# Designing a minibinder against phosphoglycolate phosphatase

How does a small protein grip a surface that is already comfortable in water? This site on phosphoglycolate phosphatase from Thermodesulfobacteriota is mostly charged and polar, with a proline and a valine offering some nonpolar footing. A binder must pay for the water it displaces by matching both the shape and the hydrogen bonding of that surface.

The target sequence is: MKNKRLEAIFFDFDGVIVDSTAIKTEAFRTLFGAYDNETVEKVLHHHRLHGGISRIDKIAYAHSEIIGKPLTRPEVDRWAADYSGLVVERVIATSLVAGVEQFFQKRPGHLKIFLVSGTPEQELKHIVDKRNLAGFFDQILGSPTKKPVHIRHLLQRYDLDCSRCVFVGDATTDYEASRETGLDFIGIQSDVDFPPGTVVLPDCSLLYDTIDSNYQW

The starting design, a helical minibinder of 70 residues, is: MKKFNPNMTIEERIEYVKSQPGYEEVLDEIGVSEYDLSYMSLEQFRNALFSYEDSDDLLEIAKEIEELEQ

Computed backbone of the complex, before any changes:
């Protein structure tokens, strides 16, 4: 591992690049605020366990499986638009996760860096543009395309060896996407318990040194 | 057979894709449900098809979509 040259890093966005986890949790609480507390807590529980899936999937699941009243497609779209209205400006304004700026200052110029998020792709690109983060990433990719599909496309497009790539994420879907595609994984601390032996960091402050210990740049 | 029209609604795009030879095989191989497809841009779908570059059938469909985007 130390002797492998790193070819690419794949980053999740929320909770990894930007400190947005609480913002998105509170937005779901507000979005479902007309329901009783037991229902809201079930929605938030599902949201926390599935931080990497799209809001479309979360909204549809909550109405179908928790509330028992499936939404039509236009209704899902209206709920998703309301969610965007609760989060976009706050995610633009919030802090970066600790260590992110330092990491990107030190990165080698040859390294490919991709953003792969459950956030709708156009909203993701808008936020990244408004935060002036576009220069961090060679590709900025979001939902509805699933993370393993993005990863496989990028591995092929850039002729990357999956054993020389790492996914940095904070959710179960990030870990599962790395397993499915053959990437190494570094976790960022969240409410998720990753399998034993998983490298998990409190934030990005040690990310450079952790990678440096396992790869050649 | 209808030609791709850049002004197609999402529903019309879904019907266009479903009318192509090998549609069901393509969706199964790339792991894209019809529900996912209904929210995808054509670019996202094309990129998903290219994620499985070892299939001549998938590559041909992706190239057809790419030509329609022009």
């Amino acid at each position: 591992m130390k002797n492998k040259r790193l070819e690419a890093i794949f980053f999740d966005f929320d909770g990894v690049i930007v400190d947005s986890t609480a913002i998105k949790t509170e937005a779901f609480r507000t979005l479902f605020g007309a329901y009783d507390n037991e229902t809201v807590e079930k929605v938030l529980h599902h949201h926390r366990l599935h931080g990497g899936i799209s809001r479309i999937d979360k909204i549809a699941y909550a109405h179908s499986e928790i509330i028992g009243k499936p939404l039509t497609r236009p209704e899902v779209d209206r709920w998703a638009a309301d969610y965007s209205g609760l989060v976009v400006e706050r995610v633009i304004a919030t802090s970066l996760v600790a260590g992110v700026e330092q990491f990107f200052q030190k990165r080698p110029g040859h390294l490919k860096i991709f953003l792969v998020s459950g956030t709708p792709e156009q909203e993701l690109k808008h936020i990244v543009d408004k935060r002036n983060l576009a220069g961090f990433f060679d590709q900025i990719l979001g939902s509805p395309t699933k993370k393993p599909v993005h990863i496989r496309h990028l591995l092929q497009r850039y002729d990357l060896d999956c054993s020389r790539c790492v996914f940095v994420g904070d959710a179960t879907t990030d870990y599962e996407a790395s397993r499915e595609t053959g990437l190494d994984f570094i976790g960022i601390q969240s409410d998720v318990d990753f399998p034993p032996g998983t490298v998990v960091l409190p934030d990005c402050s040690l990310l450079y040194d952790t990678i440096d210990s396992n790869y050649q740049w | 057979m209808k030609k791709f029209n850049p002004n197609m609604t999402i529903e019309e795009r879904i019907e266009y894709v479903k009318s192509q030879p090998g549609y069901e095989e393509v969706l199964d191989e790339i792991g894209v449900s019809e529900y996912d497809l209904s929210y995808m841009s054509l670019e996202q779908f094309r990129n998903a098809l290219f994620s499985y570059e070892d299939s001549d059938d998938l590559l041909e469909i992706a190239k057809e979509i790419e030509e329609l985007e022009q």

All structures and binding effects here are computed, and it would take experiments to confirm them. Each step makes one or more mutations in the current lead, the best design so far, and is judged against it.

1. Would you expect M40D to destabilise the complex, given that Met40, in a binder loop, rests against the target's Pro144 and Thr145? Yes, the complex is predicted to be much less stable. The variant has no reliable bound position, probably because aspartate puts a short, charged side chain where a flexible, nonpolar one covered the target's loop.

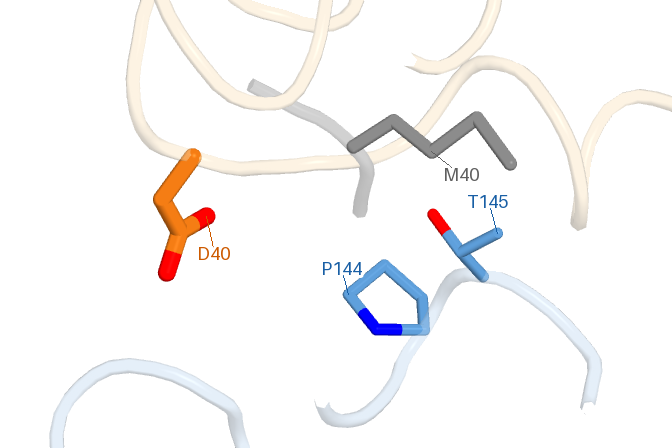
M40D is laid onto the earlier design's pose, with the old side chain in gray, the new one in orange and the target's Pro144 and Thr145 in blue. Throughout, dashed lines are the polar contacts of just the one model drawn; the text counts only contacts that most of the models share.

2. F50Q replaces a ring in the binder's fourth helix that only grazes the target's His153 and Gln156. Would dropping it mean missing a better binder? No, predicted binding declines. No convincing docked arrangement emerges. Such light contacts hardly explain the loss, so the phenylalanine may matter more for supporting the binder's own fold.

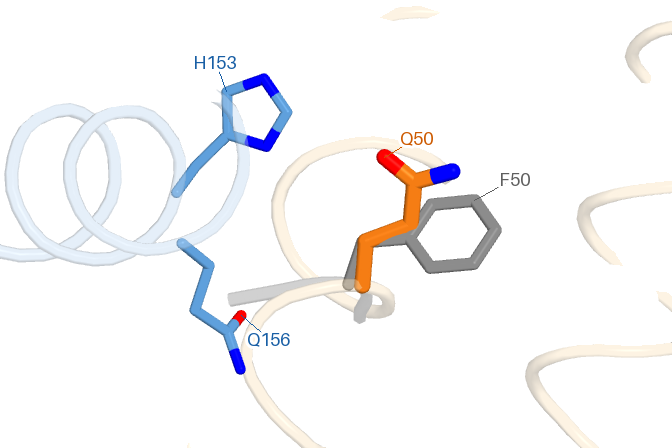
F50Q is shown beside the target's His153 and Gln156.

3. Is binding diminished when D36E, A48Q and F50I come together? Asp36, in the binder's third helix, forms a salt bridge with the target's Lys146 and lies near its like-charged Asp57. In the fourth helix, Ala48 brushes the target's Val149, and Phe50 its His153 and Gln156. Yes, modelled binding is diminished. The binder's placement becomes uncertain, and although losing Phe50 again could contribute, the blame cannot be assigned to one mutation.

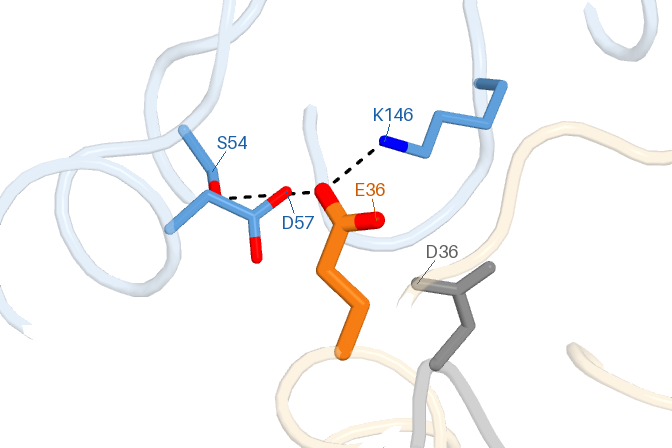
D36E is shown with the target's Ser54, Asp57 and Lys146.

4. Ser51, in the binder's fourth helix, sits against the target's Arg152 and His153. Should a change as small as S51T destabilise the complex? Yes, computed stability falls. The variant does not settle into a clear binding mode. Threonine adds a branch next to the backbone, which may crowd a close approach or suit the helix poorly.

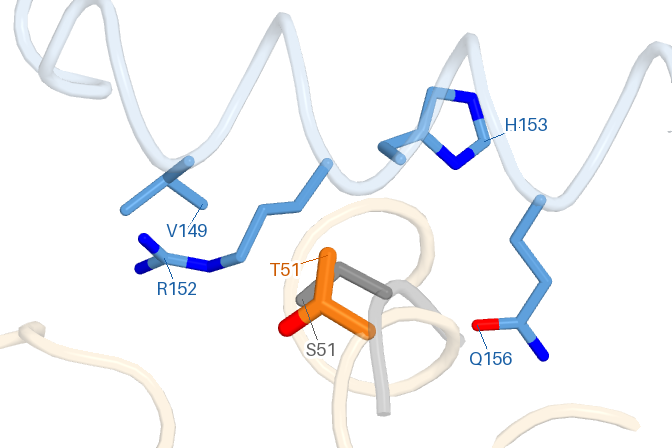
S51T is shown among the target's Val149, Arg152, His153 and Gln156.

5. S38Y and E53L alter the binder's Ser38, which hydrogen bonds from the third helix to the target's Arg73, and Glu53, a loop residue that just reaches the target's Gln156. Would skipping this pair cost us a better binder? No, it is predicted to bind less well. Its new contacts cannot be read with confidence. A bulky tyrosine might fit badly beside Arg73, but neither mutation is tested alone.

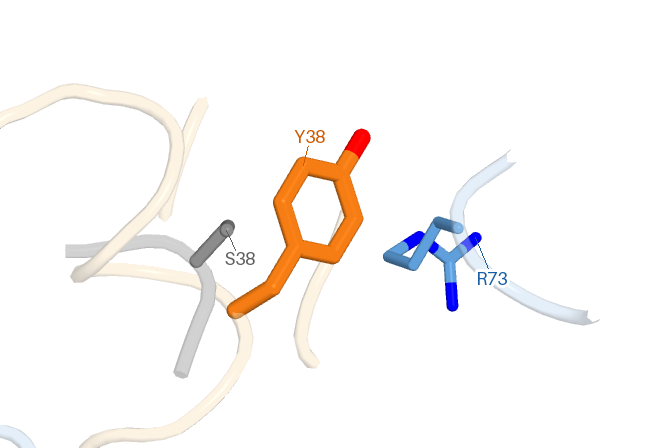
S38Y is shown next to the target's Arg73.

6. Does binding weaken with E53P and L58A? The binder's Glu53 skims the target's Gln156, while Leu58, in the fifth helix, has no lasting contact with the target. No, predicted binding is enhanced, and both mutations enter the current lead. Pro53 now nestles against Gln156, and Ala58 stays off the interface. Proline may stiffen the loop in a useful shape, though the gain belongs to the pair.

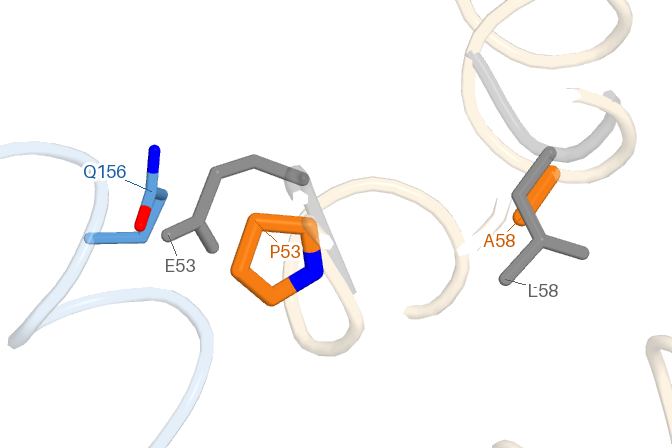
E53P and L58A are shown with the target's Gln156.

7. Would you expect Y16F to destabilise the complex, when Tyr16 in the binder's first helix makes no consistent contact with the target? Yes, the modelled complex is less stable. Phe16 makes no such contact either, so the interface offers no explanation. Perhaps the missing hydroxyl helps organise the binder itself.

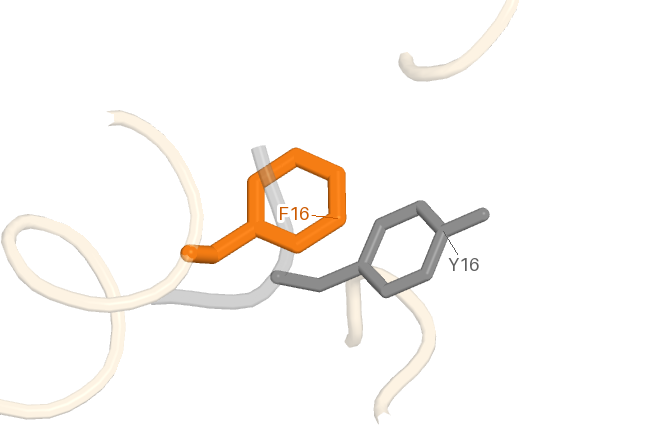
Y16F is shown with no target residue close enough to draw.

8. G31I puts a side chain on a binder loop glycine that lightly touches the target's Val149. Would leaving it out mean overlooking an improvement? No, predicted binding drops sharply. No dependable bound structure appears. Glycine allows backbone angles and tight spacing that branched isoleucine resists, so the loop may be strained.

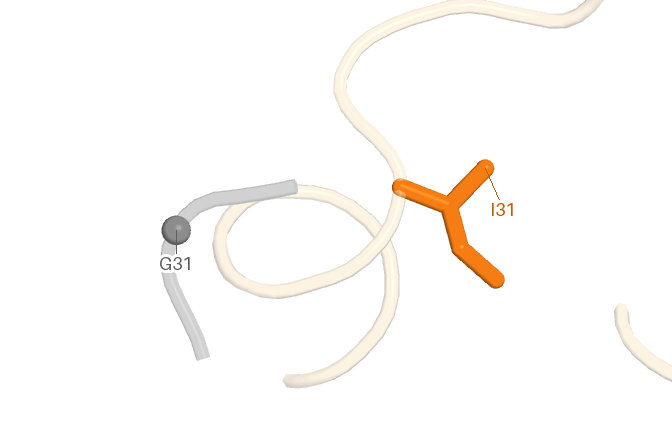
G31I is laid onto the earlier design's pose, with no target residue near enough to draw.

9. Is binding diminished when G31I is paired with Y35F? The binder's Gly31 grazes the target's Val149, and Tyr35, in the third helix, leans on the target's Ile56. Yes, computed binding is greatly diminished. The docking is again unresolved. Since G31I alone does similar damage, this says little about the hydroxyl of Tyr35, except that removing it brings no rescue.

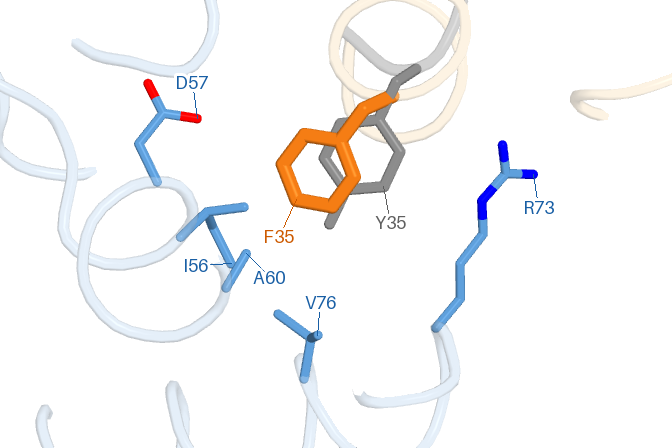
Y35F is shown with the target's Ile56, Asp57, Ala60, Arg73 and Val76.

10. Would G31I, S51A and D57K together destabilise the complex? In the current lead, Gly31 brushes the target's Val149, Ser51 presses against its Val149, Arg152 and His153, and Asp57 in the binder's fifth helix has no regular target partner. Yes, predicted stability declines. This time a bound structure is defined: Ala51 keeps the serine's contacts, while Ile31 and Lys57 make no lasting ones. The binder's Ile30 loses a backbone hydrogen bond to the target's Arg152, possibly reflecting a shifted loop. The milder loss suggests that the accompanying mutations partly offset G31I.

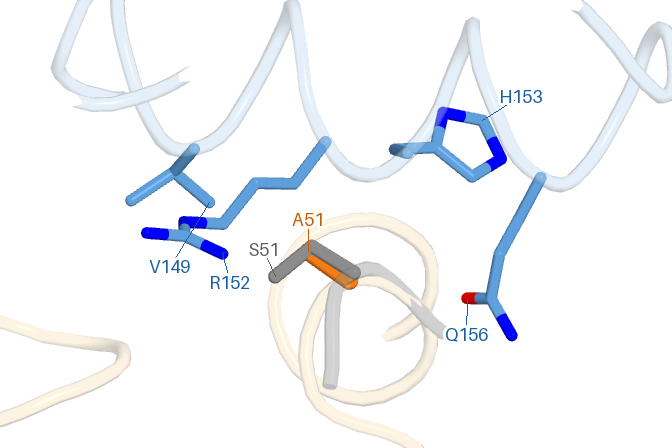
S51A is shown with the target's Val149, Arg152, His153 and Gln156.

11. F4M, S51A and S55N change that same serine, lying against the target's Val149, Arg152 and His153, plus the binder loop residues Phe4 and Ser55, which do not steadily engage the target. Would dropping this trio mean missing a better binder? Yes, it is predicted to bind better, and it becomes the current lead. Ala51 rests against Arg152 and His153, while Met4 and Asn55 stay off the interface. Alanine is small and favors helices, which could suit this spot, but its share is not isolated. The Ile30 hydrogen bond disappears here too, so that loss alone is unlikely to explain step 10.

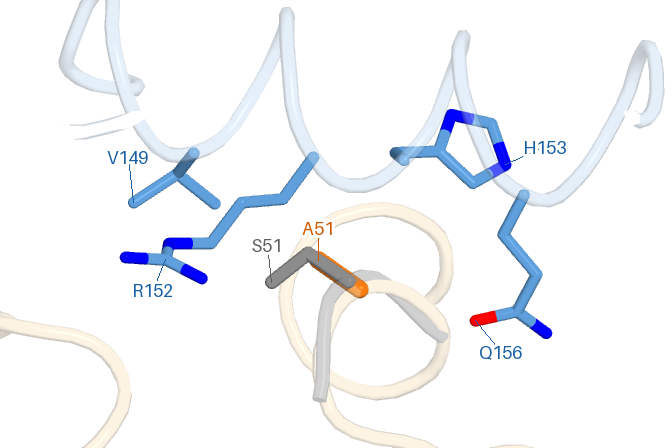
S51A is shown in this variant beside the target's Val149, Arg152, His153 and Gln156.

12. Does binding suffer with Y39F, A51V and P53Y? Tyr39, in the binder's third helix, lies against the target's Ile56, Arg73 and Pro144 and hydrogen bonds to its Arg73 and Asp77. The binder's Ala51 meets the target's Arg152 and His153, and Pro53 meets its Gln156. Yes, modelled binding suffers badly. No trustworthy placement remains. The lost hydroxyl, a looser loop or branching at position 51, as with threonine earlier, could each contribute.

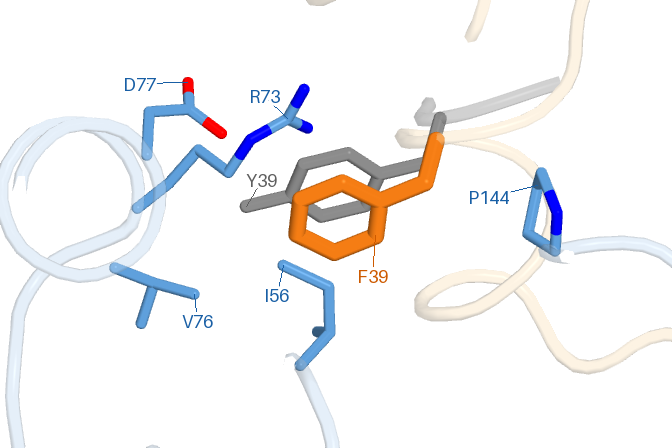
Y39F is shown with the target's Ile56, Arg73, Val76, Asp77 and Pro144.

13. Would you expect S38P to destabilise the complex, given that Ser38 in the binder's third helix hydrogen bonds to the target's Arg73 through both backbone and side chain? No, the complex is predicted to be more stable, and S38P joins the current lead. Pro38 has no persistent target contact, but its neighbours change partners. The binder's Tyr35 moves from the target's Ile56 to Arg73. The binder's Asp36 trades its salt bridge with Lys146 for one with Arg73, settles against Pro144 and leaves the target's Asp57. The benefit therefore seems indirect, perhaps coming from a repositioned helix and less repulsion between like charges.

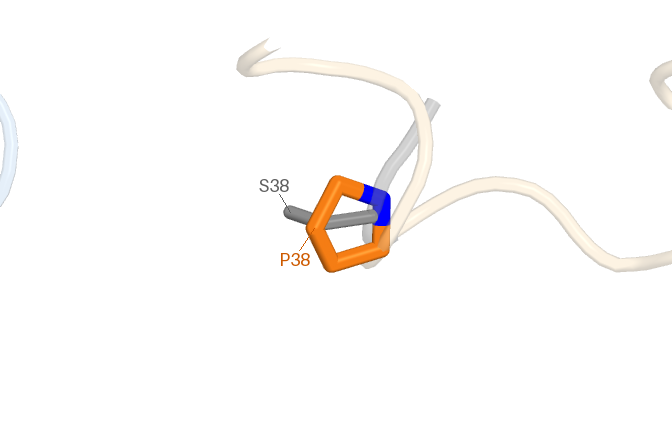
S38P is shown with the old binder laid onto the new pose and no target residue close enough to draw.

14. D36W, Q44K and A51W all alter interface residues. The binder's Asp36 pairs with the target's Arg73 and touches Pro144. Gln44, in the fourth helix, hydrogen bonds to the target's Glu121 and the backbone of Gly142 and Ser143, and rests on Thr145. Ala51 fits against the target's Val149, Arg152 and His153, with a backbone hydrogen bond to Gln156. Would discarding this variant sacrifice a better binder? No, predicted binding falls steeply. No credible docking is found. The tryptophans may be too large, and lysine cannot accept hydrogen bonds as glutamine does, but these effects cannot be separated.

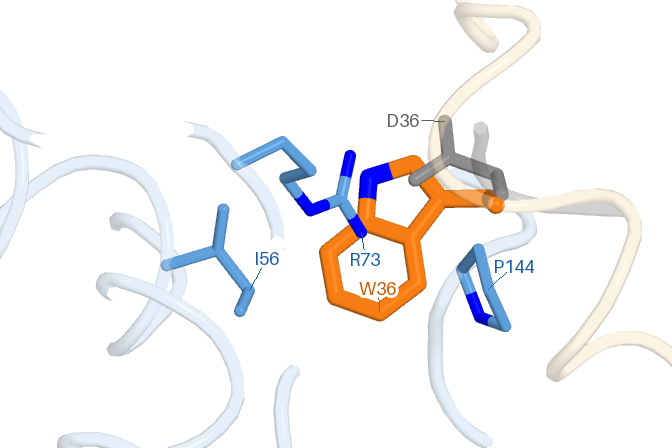
D36W is laid onto the earlier design's pose beside the target's Ile56, Arg73 and Pro144.

15. Is binding diminished by Y39F, A51D and P53F? The binder's Tyr39 now touches and hydrogen bonds to the target's Asp77, Ala51 contacts its Val149, Arg152, His153 and Gln156, and Pro53 leans on its Gln156. Yes, computed binding is far weaker. The bound arrangement is too uncertain to read. Aspartate might seem a natural partner for Arg152, but burying a charge in a snug spot can be costly. Losing the hydroxyl or the proline could matter just as much.

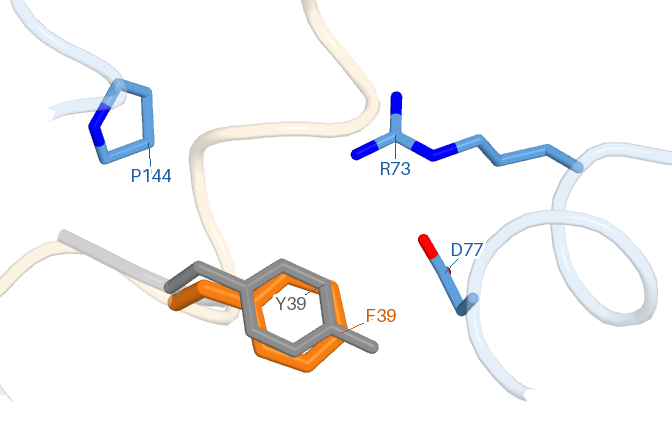
Y39F is laid onto the earlier design's pose beside the target's Arg73, Asp77 and Pro144.

The best design overall comes from step 13. It carries F4M, S38P, S51A, E53P, S55N and L58A, has a confidently modelled interface, and is predicted to bind far better than the starting design.

Its sequence is: MKKMNPNMTIEERIEYVKSQPGYEEVLDEIGVSEYDLPYMSLEQFRNALFAYPDNDDALEIAKEIEELEQ

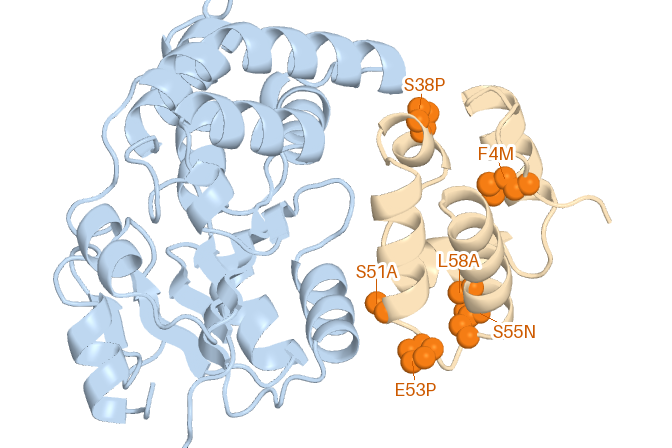
The whole final complex is shown with the target in pale blue, the binder in pale orange and the side chains that differ from the start as orange spheres.

So what does this target want? The predictions favor matched polar partners on the binder's third helix: acidic Asp36 and aromatic Tyr35 for the target's Arg73, and the hydroxyl of Tyr39 for its Asp77. Proline at binder position 38 appears to promote this arrangement. Along the target's loop, they favor nonpolar cover for Pro144 from the binder's Val32 and Met40, with the amide of Gln44 bonding to the loop's backbone and to the target's Glu121. Several of these preferences rest on modelled contacts and combined mutations rather than isolated changes.

Against the target helix bearing Val149, Arg152, His153 and Gln156, the predictions favor a small, unbranched residue at binder position 51, flanked by Asn47, Tyr52 and Pro53. They disfavor aspartate at binder position 40, isoleucine in place of Gly31, whose backbone ends up bonded to the target's Lys146, and branching at position 51. Bulk or charge at 51 looks risky too, though both appear only alongside other mutations. They also favor keeping the binder's Tyr16 and Phe50, even though these make little or no contact with the target.